A helical protein sets a binder a problem of chemical matching. Its hydrocarbon side chains lie among amides and charges, so a partner has to cover the greasy patches closely without stranding polar groups away from water. The target here is the flagellar protein FlgN from Bacillota, and its partner is a minibinder of 63 residues. Every structure and binding effect described here is a computed prediction, with no laboratory measurement behind it.

The target sequence: MEPLFFELTEVLKQQKEVVKEMLTTAETQNEALRNVDVEALNDALKQLTIQTQQMAKLDPEREELQRKLENELGLNPGASVKEMLEKAPVDIKIELKQVQMELRKDFNKLQELNQLNKLLTKKAIQINSSIMKMYNPNDSQTYQGSGEVKSKDQSTKMLNKTV

The starting binder: RRRRRRRRFDEFEERLQDAEKEIKEIAKNDDGDDGEKRVRLLVKITRAYEEVKEILQDMFKDL

Predicted structure:
Amino acid sequence: MEPLFFELTEVLKQQKEVVKEMLTTAETQNEALRNVDVEALNDALKQLTIQTQQMAKLDPEREELQRKLENELGLNPGASVKEMLEKAPVDIKIELKQVQMELRKDFNKLQELNQLNKLLTKKAIQINSSIMKMYNPNDSQTYQGSGEVKSKDQSTKMLNKTV
Amino acid sequence: RRRRRRRRFDEFEERLQDAEKEIKEIAKNDDGDDGEKRVRLLVKITRAYEEVKEILQDMFKDL
Repeated sequence: MEPLFFELTEVLKQQKEVVKEMLTTAETQNEALRNVDVEALNDALKQLTIQTQQMAKLDPEREELQRKLENELGLNPGASVKEMLEKAPVDIKIELKQVQMELRKDFNKLQELNQLNKLLTKKAIQINSSIMKMYNPNDSQTYQGSGEVKSKDQSTKMLNKTV
Repeated sequence: RRRRRRRRFDEFEERLQDAEKEIKEIAKNDDGDDGEKRVRLLVKITRAYEEVKEILQDMFKDL
């Protein structure tokens, strides 16, 4: 039982480091959004892919360790780390609790920053769409005439003209 | 189930790789509709953030 708690703690520490990297990536994405920097946006997506691959390796290890601990502790399937802490040996409990709390805190920070980046991205979409309408009232795929690519949008040429 | 979580990571990775490919194609074929290509890129970025959020929320529930 003690070896399983130690192994779980070490996997959670590794997952925590990946989340810290994801936080840095989210901040980089935030700056790229504000600058409309396509290359930086692409680079941040590449970093996120790497970090997701790291999680994809770590999380099955965490799941298997928690499954083993569920069985040894007599907990119901799907028991959380928090539930396992209540039964953890004293000499491990403090470290495991700290890692679990820090991981939840960093996850909440990451969620907040990703939500901000999502809102900024939506705003950037609105801004770019407005600029496109200024220069290409019919949307960019078709110009005048029936240039209302209009089976998409509008069917009236008079409206396209700056009315 | 545990296979559902692994499958979710695989789908997320695939979506990010697809978005990355399209970003590169947009940059390469920048041919007069910069604004529209930028909007399409930004939309794909939005979807990537939604997927990251869902995956991390599923992992968080086990903590």

Each round edits the best binder so far, called the reference, and is judged against it. The starting binder is the first reference, and the model cannot place it on FlgN with confidence.

Round 1 makes the edit E36A in the binder's second helix, where the glutamate has no reliable contacts to describe. Predicted binding is unchanged. The alanine variant is just as hard to place, so removing this negative charge is not enough to settle the complex, and the reference stays.

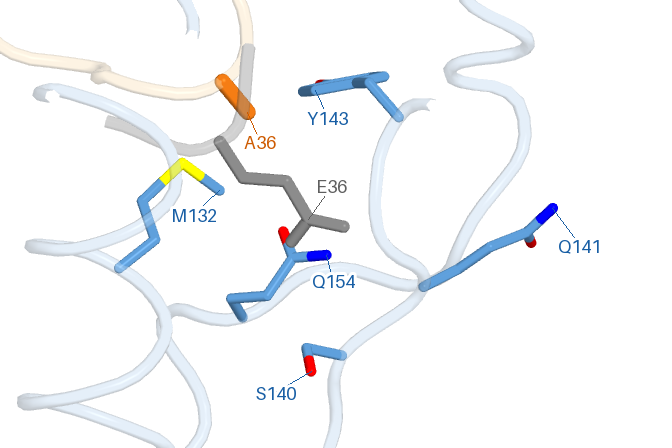
E36A near target M132, S140 and Y143, with the old side chain in gray, the new one in orange and target residues in blue. Throughout, dashed lines are the polar contacts of just the one model drawn; the discussion ignores those that don't recur across predictions.

Round 2 tries K24N in the first helix, replacing a lysine that likewise has no known partner. The variant ranks higher and becomes the reference. The binder now has a defined pose, in which N24 grazes target K46. So light a contact explains little, but trading a long, positive side chain for a short, neutral amide may relieve repulsion from that target lysine.

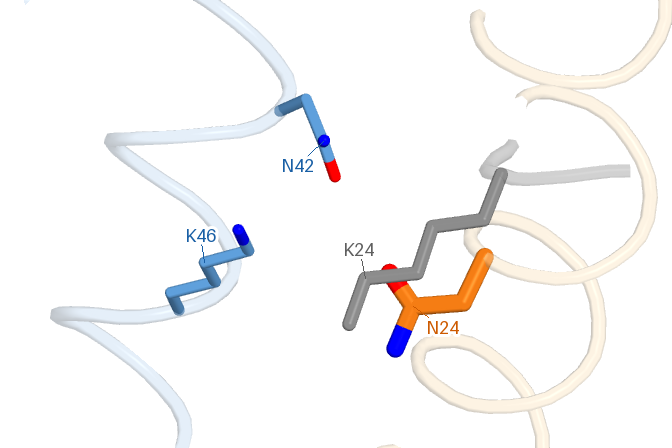
K24N with target N42 and K46.

In round 3 the edit is L42V, at a second-helix leucine that rests against target A124 and I125. The predicted effect is negative, and the pose becomes uncertain again. Valine is shorter and branches right beside the backbone, so it probably cannot reproduce the fit of leucine against this nonpolar patch.

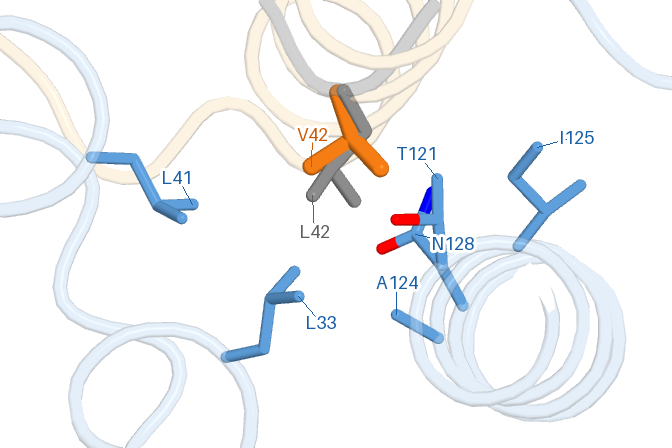
L42V among target T121, A124 and I125.

Round 4 combines D33Q, E36R and L63V. Binder D33, in the connecting loop, brushes target M132, and E36 sits near the like charge of target D139. L63, at the binder's C terminus, nestles against target V81, Q100, L103 and R104, while its backbone hydrogen-bonds with target V81, K82 and Q100.

The variant ranks level with the reference and is set aside. In a shifted pose, Q33 has no lasting partner, and R36 lies on target M132 and forms a salt bridge with D139. V63 touches target R62 and keeps the bond to Q100, but gives up the leucine's other contacts. Gains from the charge reversal may be offset by losses at the terminus, though the edits cannot be weighed separately.

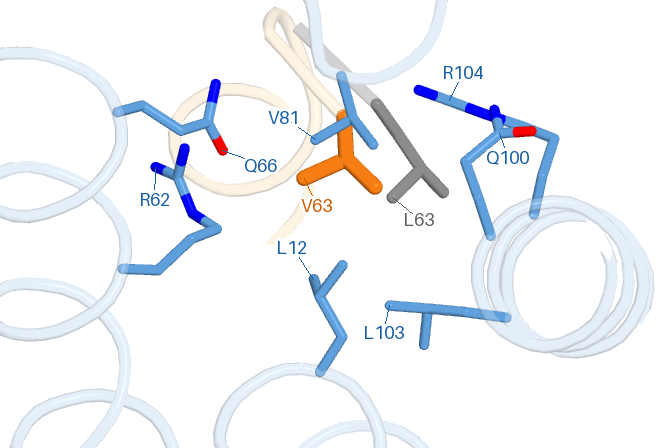
L63V with target R62, V81, Q100, L103 and R104.

Round 5 tests L42M on the leucine that covers target A124 and I125. This comes out behind in the prediction, with no dependable pose. Methionine is nonpolar too, but longer and more flexible. Together with the valine result, this suggests that the patch selects for leucine's shape as well as its greasiness.

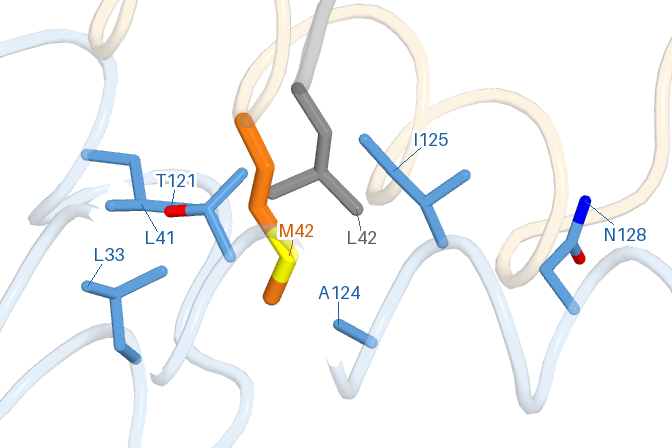
L42M beside target T121, A124 and I125.

Round 6 introduces R2K near the binder's N terminus, where the arginine lies along target E63 and R67 and makes a salt bridge with E70. The prediction shows no appreciable difference, and the reference stands. K2 keeps only the contact with target E63. The lost bridge seems to be worth little, as is common for ion pairs exposed to water.

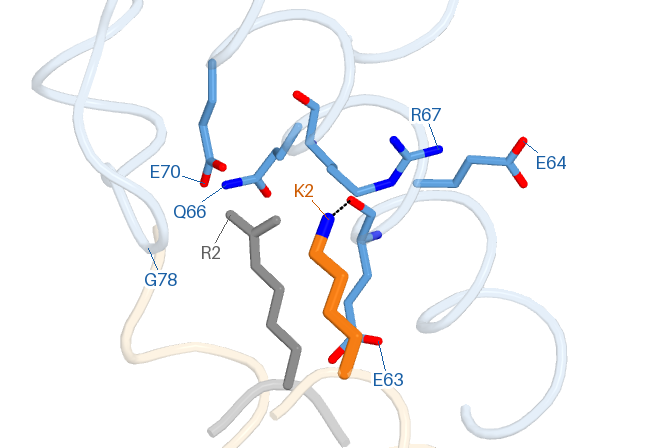
R2K with target E63, R67 and E70.

The edit in round 7 is I23M, at a first-helix isoleucine that leans on target L45. Predicted binding is reduced, and the model can no longer seat the binder reliably. There are no new contacts to interpret, but the longer methionine may need more room than this spot offers.

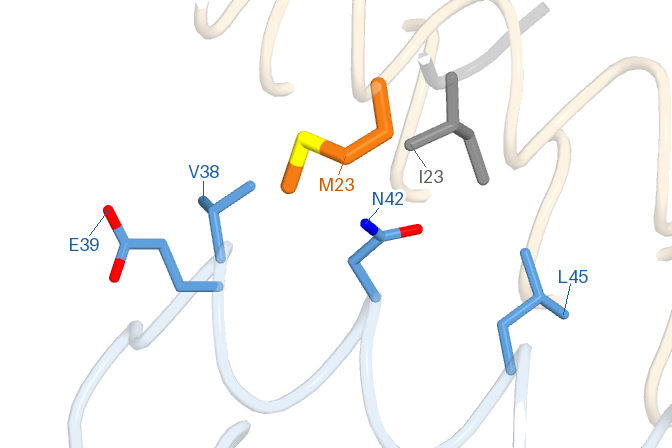
I23M near target V38, N42 and L45.

Round 8 makes L63F at the terminal leucine, which sits among target V81, Q100, L103 and R104. The variant is about even with the reference in the ranking and is not kept. F63 reaches target L12 and R62, still touches V81 and L103, and hydrogen-bonds through its backbone to Q100 and R104. It loses the backbone pairing with target V81 and K82. The pocket apparently accommodates a ring, at the cost of exchanging one set of contacts for another.

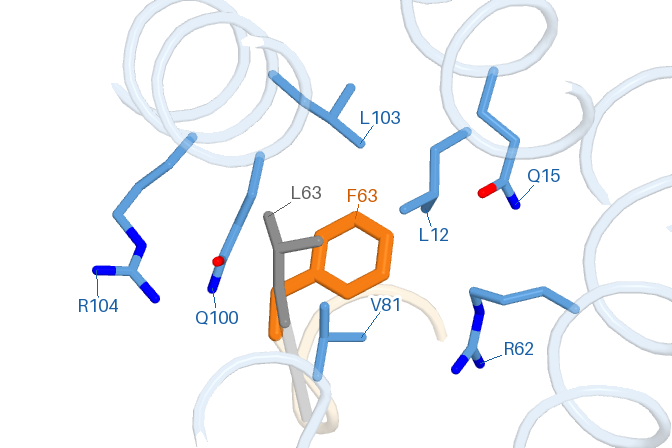
L63F among target L12, R62, V81, Q100, L103 and R104.

Round 9 brings together I23F, L42E and D62E. Binder I23 contacts target L45, L42 contacts target A124 and I125, and D62 pairs its backbone with that of target V81. The combination ranks lower and lacks a trustworthy pose. A carboxylate on the nonpolar patch at binder position 42 is a likely liability, and a bulky ring at 23 could be another, since both positions have already resisted milder edits. The effect of D62E itself is unknown.

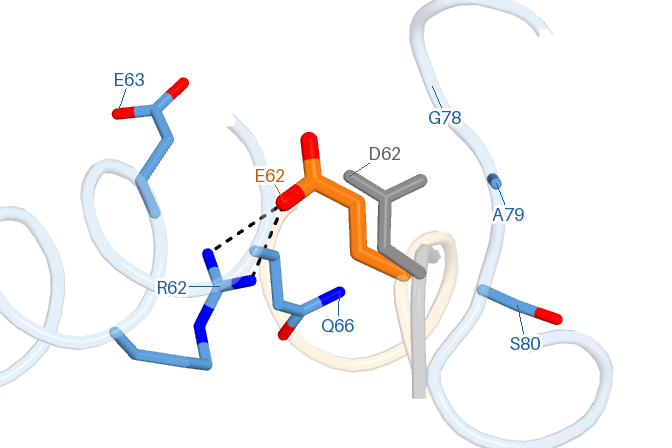
D62E with target R62, E63, Q66 and S80.

Round 10 applies G35V, L56I and L63S. Binder G35 only skims target M132, L56 lies against target M22 and F107, and L63 occupies the pocket by target V81 and L103. Here the predicted effect is strongly negative, and the binder's placement is in doubt. Serine offers the pocket little nonpolar surface, isoleucine reshapes a packed side chain, and valine adds bulk where glycine had none. Any of these could contribute.

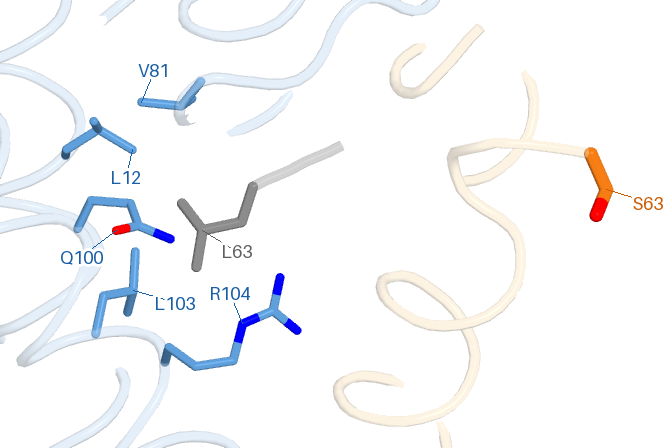
L63S with target V81, Q100, L103 and R104, the variant laid onto the earlier design's pose.

Round 11 tries R2T on the arginine that contacts target E63 and R67 and pairs with E70. Predicted binding holds steady, so the reference remains. T2 makes only glancing contact with target R67, while elsewhere binder E13 gains a hydrogen bond to target Q53. Since both lysine and threonine are tolerated, neither length nor charge appears essential at position 2.

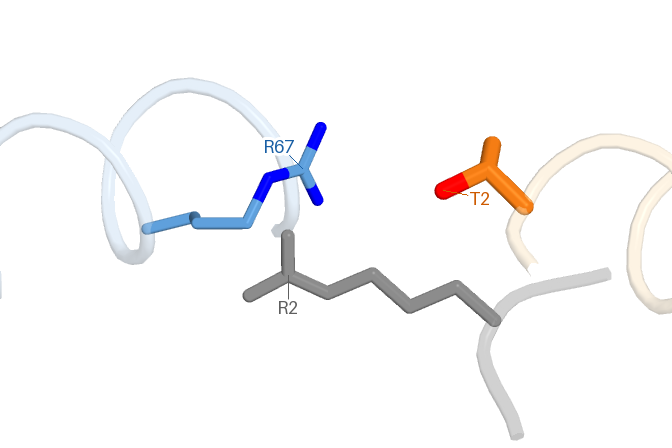
R2T beside target R67, with the old binder laid onto the new pose.

In round 12, V52H replaces a second-helix valine that touches target L48. The variant comes out ahead in the prediction and takes over as the reference, carrying N24 and H52. The histidine keeps the contact with target L48 and extends to T49 and T52, packing against these threonines and hydrogen-bonding to them. An imidazole ring offers both a flat face and polar nitrogens, which plausibly suits a surface where hydrocarbon and hydroxyl groups mix.

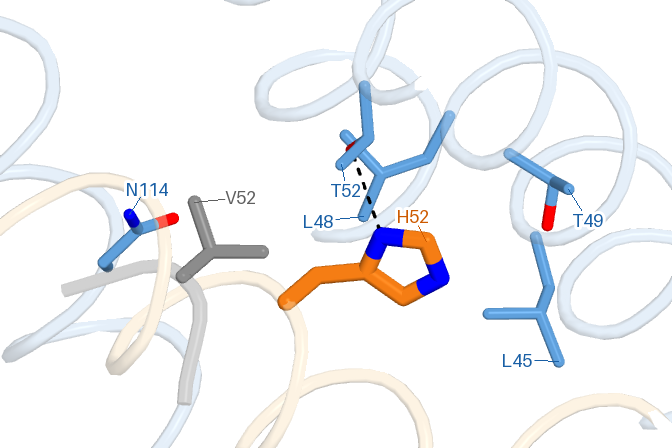
V52H with target L48, T49, T52 and N114.

Round 13 joins I23A, V43E and L63I. In the current reference, binder I23 just reaches target N42 and L45, and V43 rests on target I125. L63 contacts target Q100, L103 and R104 and pairs its backbone with V81.

Predicted binding is greatly improved, and all three edits pass into the new reference. The pose shifts, with A23 settling against target N42 and E43 scarcely meeting I125. I63 retains the leucine's packing and pairs its backbone with target K82 as well as V81. Binder F9 gains contact with target M55 and D59, and binder F12 with target L48. A smaller residue at 23 may let the first helix seat more closely, which would fit the setbacks with methionine and phenylalanine there, but no variant isolates any of the three edits.

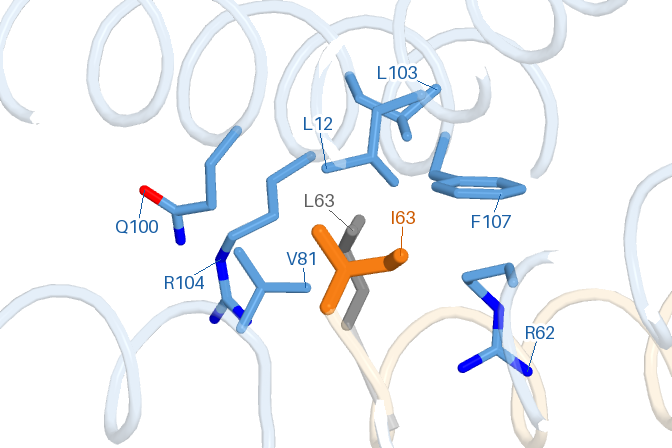
L63I among target V81, Q100, L103 and R104.

Round 14 consists of I26E, G35T and T46P. Binder I26 lies on target V38, G35 is in faint contact with target M132, and T46 sits against target K118 and K122. This variant falls far behind in the prediction and has no reliable pose. Proline lacks the backbone NH that a helix needs, so it may disrupt the second helix. The charge placed against target V38 and the added bulk at binder position 35 are also possible causes.

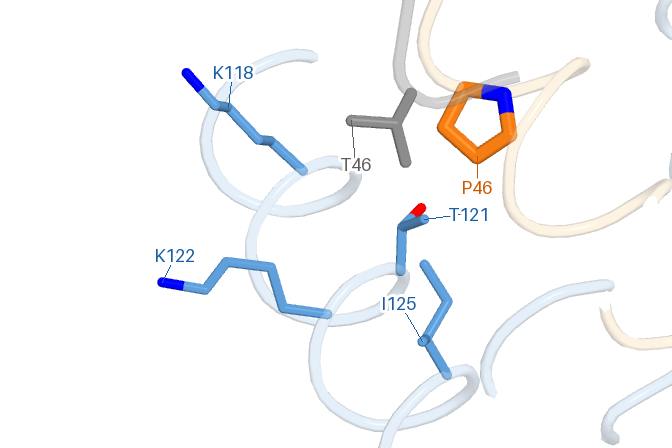
T46P with target K118, T121, K122 and I125.

Round 15 makes the single edit E13M, at a first-helix glutamate that touches target Q53 and hydrogen-bonds to it. The variant ranks much lower. M13 spreads over target T49, T52 and Q53, but the hydrogen bond is gone, and binder E20 loses its own hydrogen bond to target T49 and its contact with L45. This stretch probably depends on polar pairing that extra nonpolar contact cannot replace.

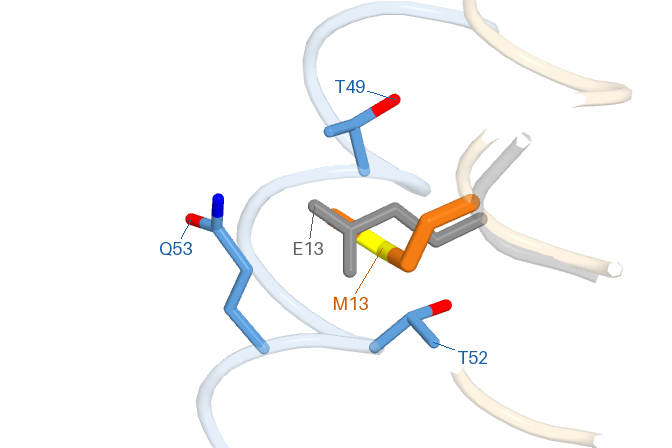
E13M with target T49, T52 and Q53.

Round 16 groups F9L, E36V and L56I. Binder F9 covers target M55, A56 and D59, E36 grazes target M132, and L56 fits against target F107, L110 and Q111. Predicted binding is sharply reduced, leaving the pose unresolved. Leucine presents less surface than the ring it replaces, and the valine and isoleucine are less comfortable in a helix than their predecessors. L56I has now appeared in two large setbacks, which makes it suspect, though always in company.

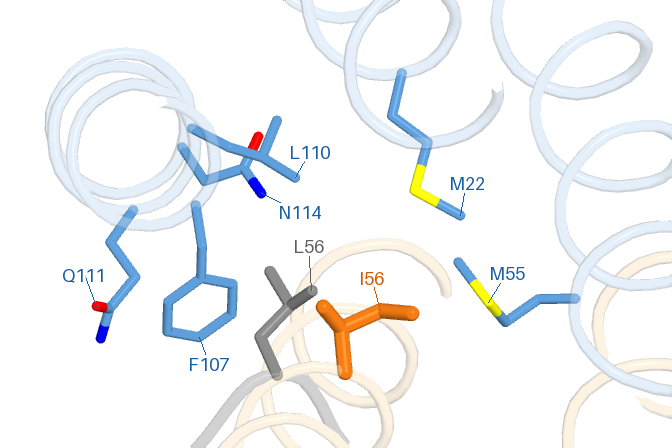
L56I near target M22, F107, L110 and Q111.

Round 17 tests G35F, R38Y and Y49R. Binder G35 lightly meets target M132, and R38 lies against target V38. Y49 hydrogen-bonds to target Q29 and packs among Q29, N114, N117 and K118. The predicted effect is large and negative, with no credible placement of the binder. Arginine at 49 removes a well-surrounded ring and would bring positive charge near target K118. Binder G35 has also been enlarged in several of the poorest variants, so the responsibility remains unassigned.

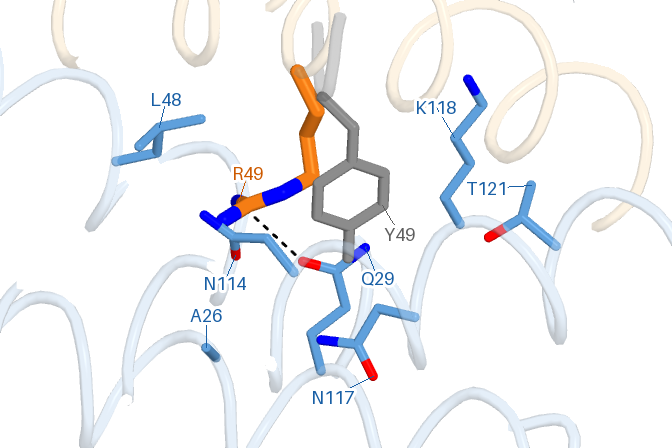
Y49R with target Q29, N114, N117 and K118.

Round 18 makes D62P at the end of the second helix. The aspartate lies against target R62 and forms a salt bridge with it, and its backbone hydrogen-bonds to target Q66 and V81. The variant ranks far lower. P62 preserves the backbone bonds but loses target R62, while binder M59 parts from target F107, and binder F60 exchanges target R104 and N108 for V19 and L103. Both the missing charge and proline's rigid ring probably matter, the latter by reorienting its neighbors.

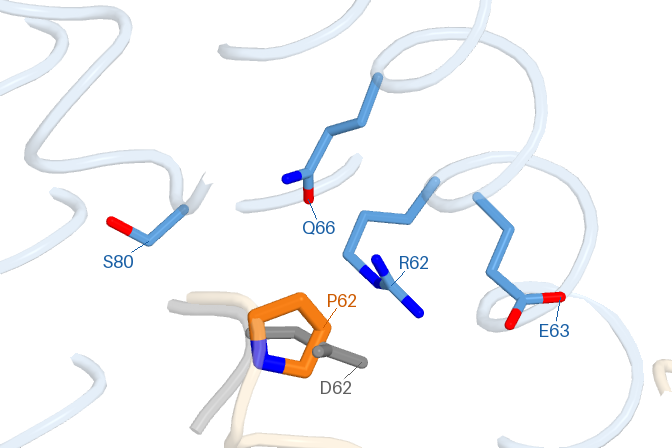
D62P with target R62, E63, Q66 and S80.

The best design overall is the reference from round 13, which carries I23A, K24N, V43E, V52H and L63I. It ranks far higher than the starting binder, and its interface is predicted with confidence.

Its sequence: RRRRRRRRFDEFEERLQDAEKEANEIAKNDDGDDGEKRVRLLEKITRAYEEHKEILQDMFKDI

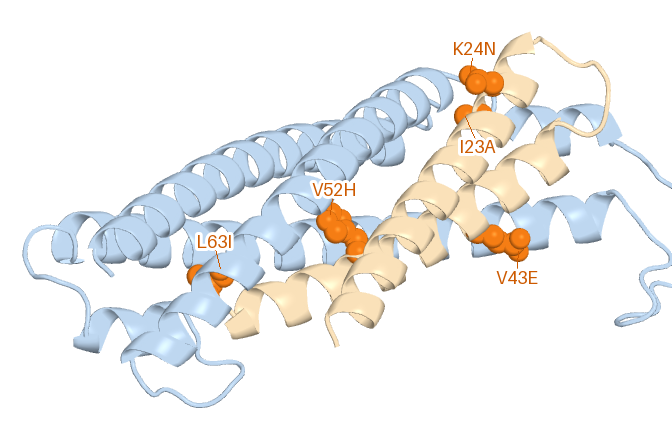
The whole final complex, with the target in pale blue, the binder in pale orange and the side chains that differ from the start as orange spheres.

The predictions favor two helices with closely fitted nonpolar side chains. On the first, binder F9, F12 and L16 cover the strip from target L48 to A56, and I26 meets target V38. On the second, binder L42 lies on target T121, A124 and I125, and L56, M59 and F60 gather around target F107. Binder I63 occupies the pocket by target L103 and pairs its backbone with V81 and K82. The preference for leucine at 42 is tested directly, whereas the others rest on contacts or combined edits.

Polar partners complete the modelled fit. The target favors acids at binder positions 13 and 62, facing its Q53 and R62, and binder E20 and Y49 hydrogen-bond to target T49 and Q29. A neutral amide at binder 24 and histidine at 52 each improve the prediction alone. In the final pose N24 bonds to target N42, while H52 has moved to touch target M22 and bond to N114, so its chemistry may matter more than any particular partner. A small residue at binder 23 looks suitable, and position 2 is permissive.

The predictions argue against reshaping binder L42, lengthening residue 23, exchanging the acid at 13 for a nonpolar chain, or putting proline at 62. With less certainty, because the edits came in groups, they also discourage bulk at 35, proline at 46, arginine at 49, isoleucine at 56 and a small polar residue at 63.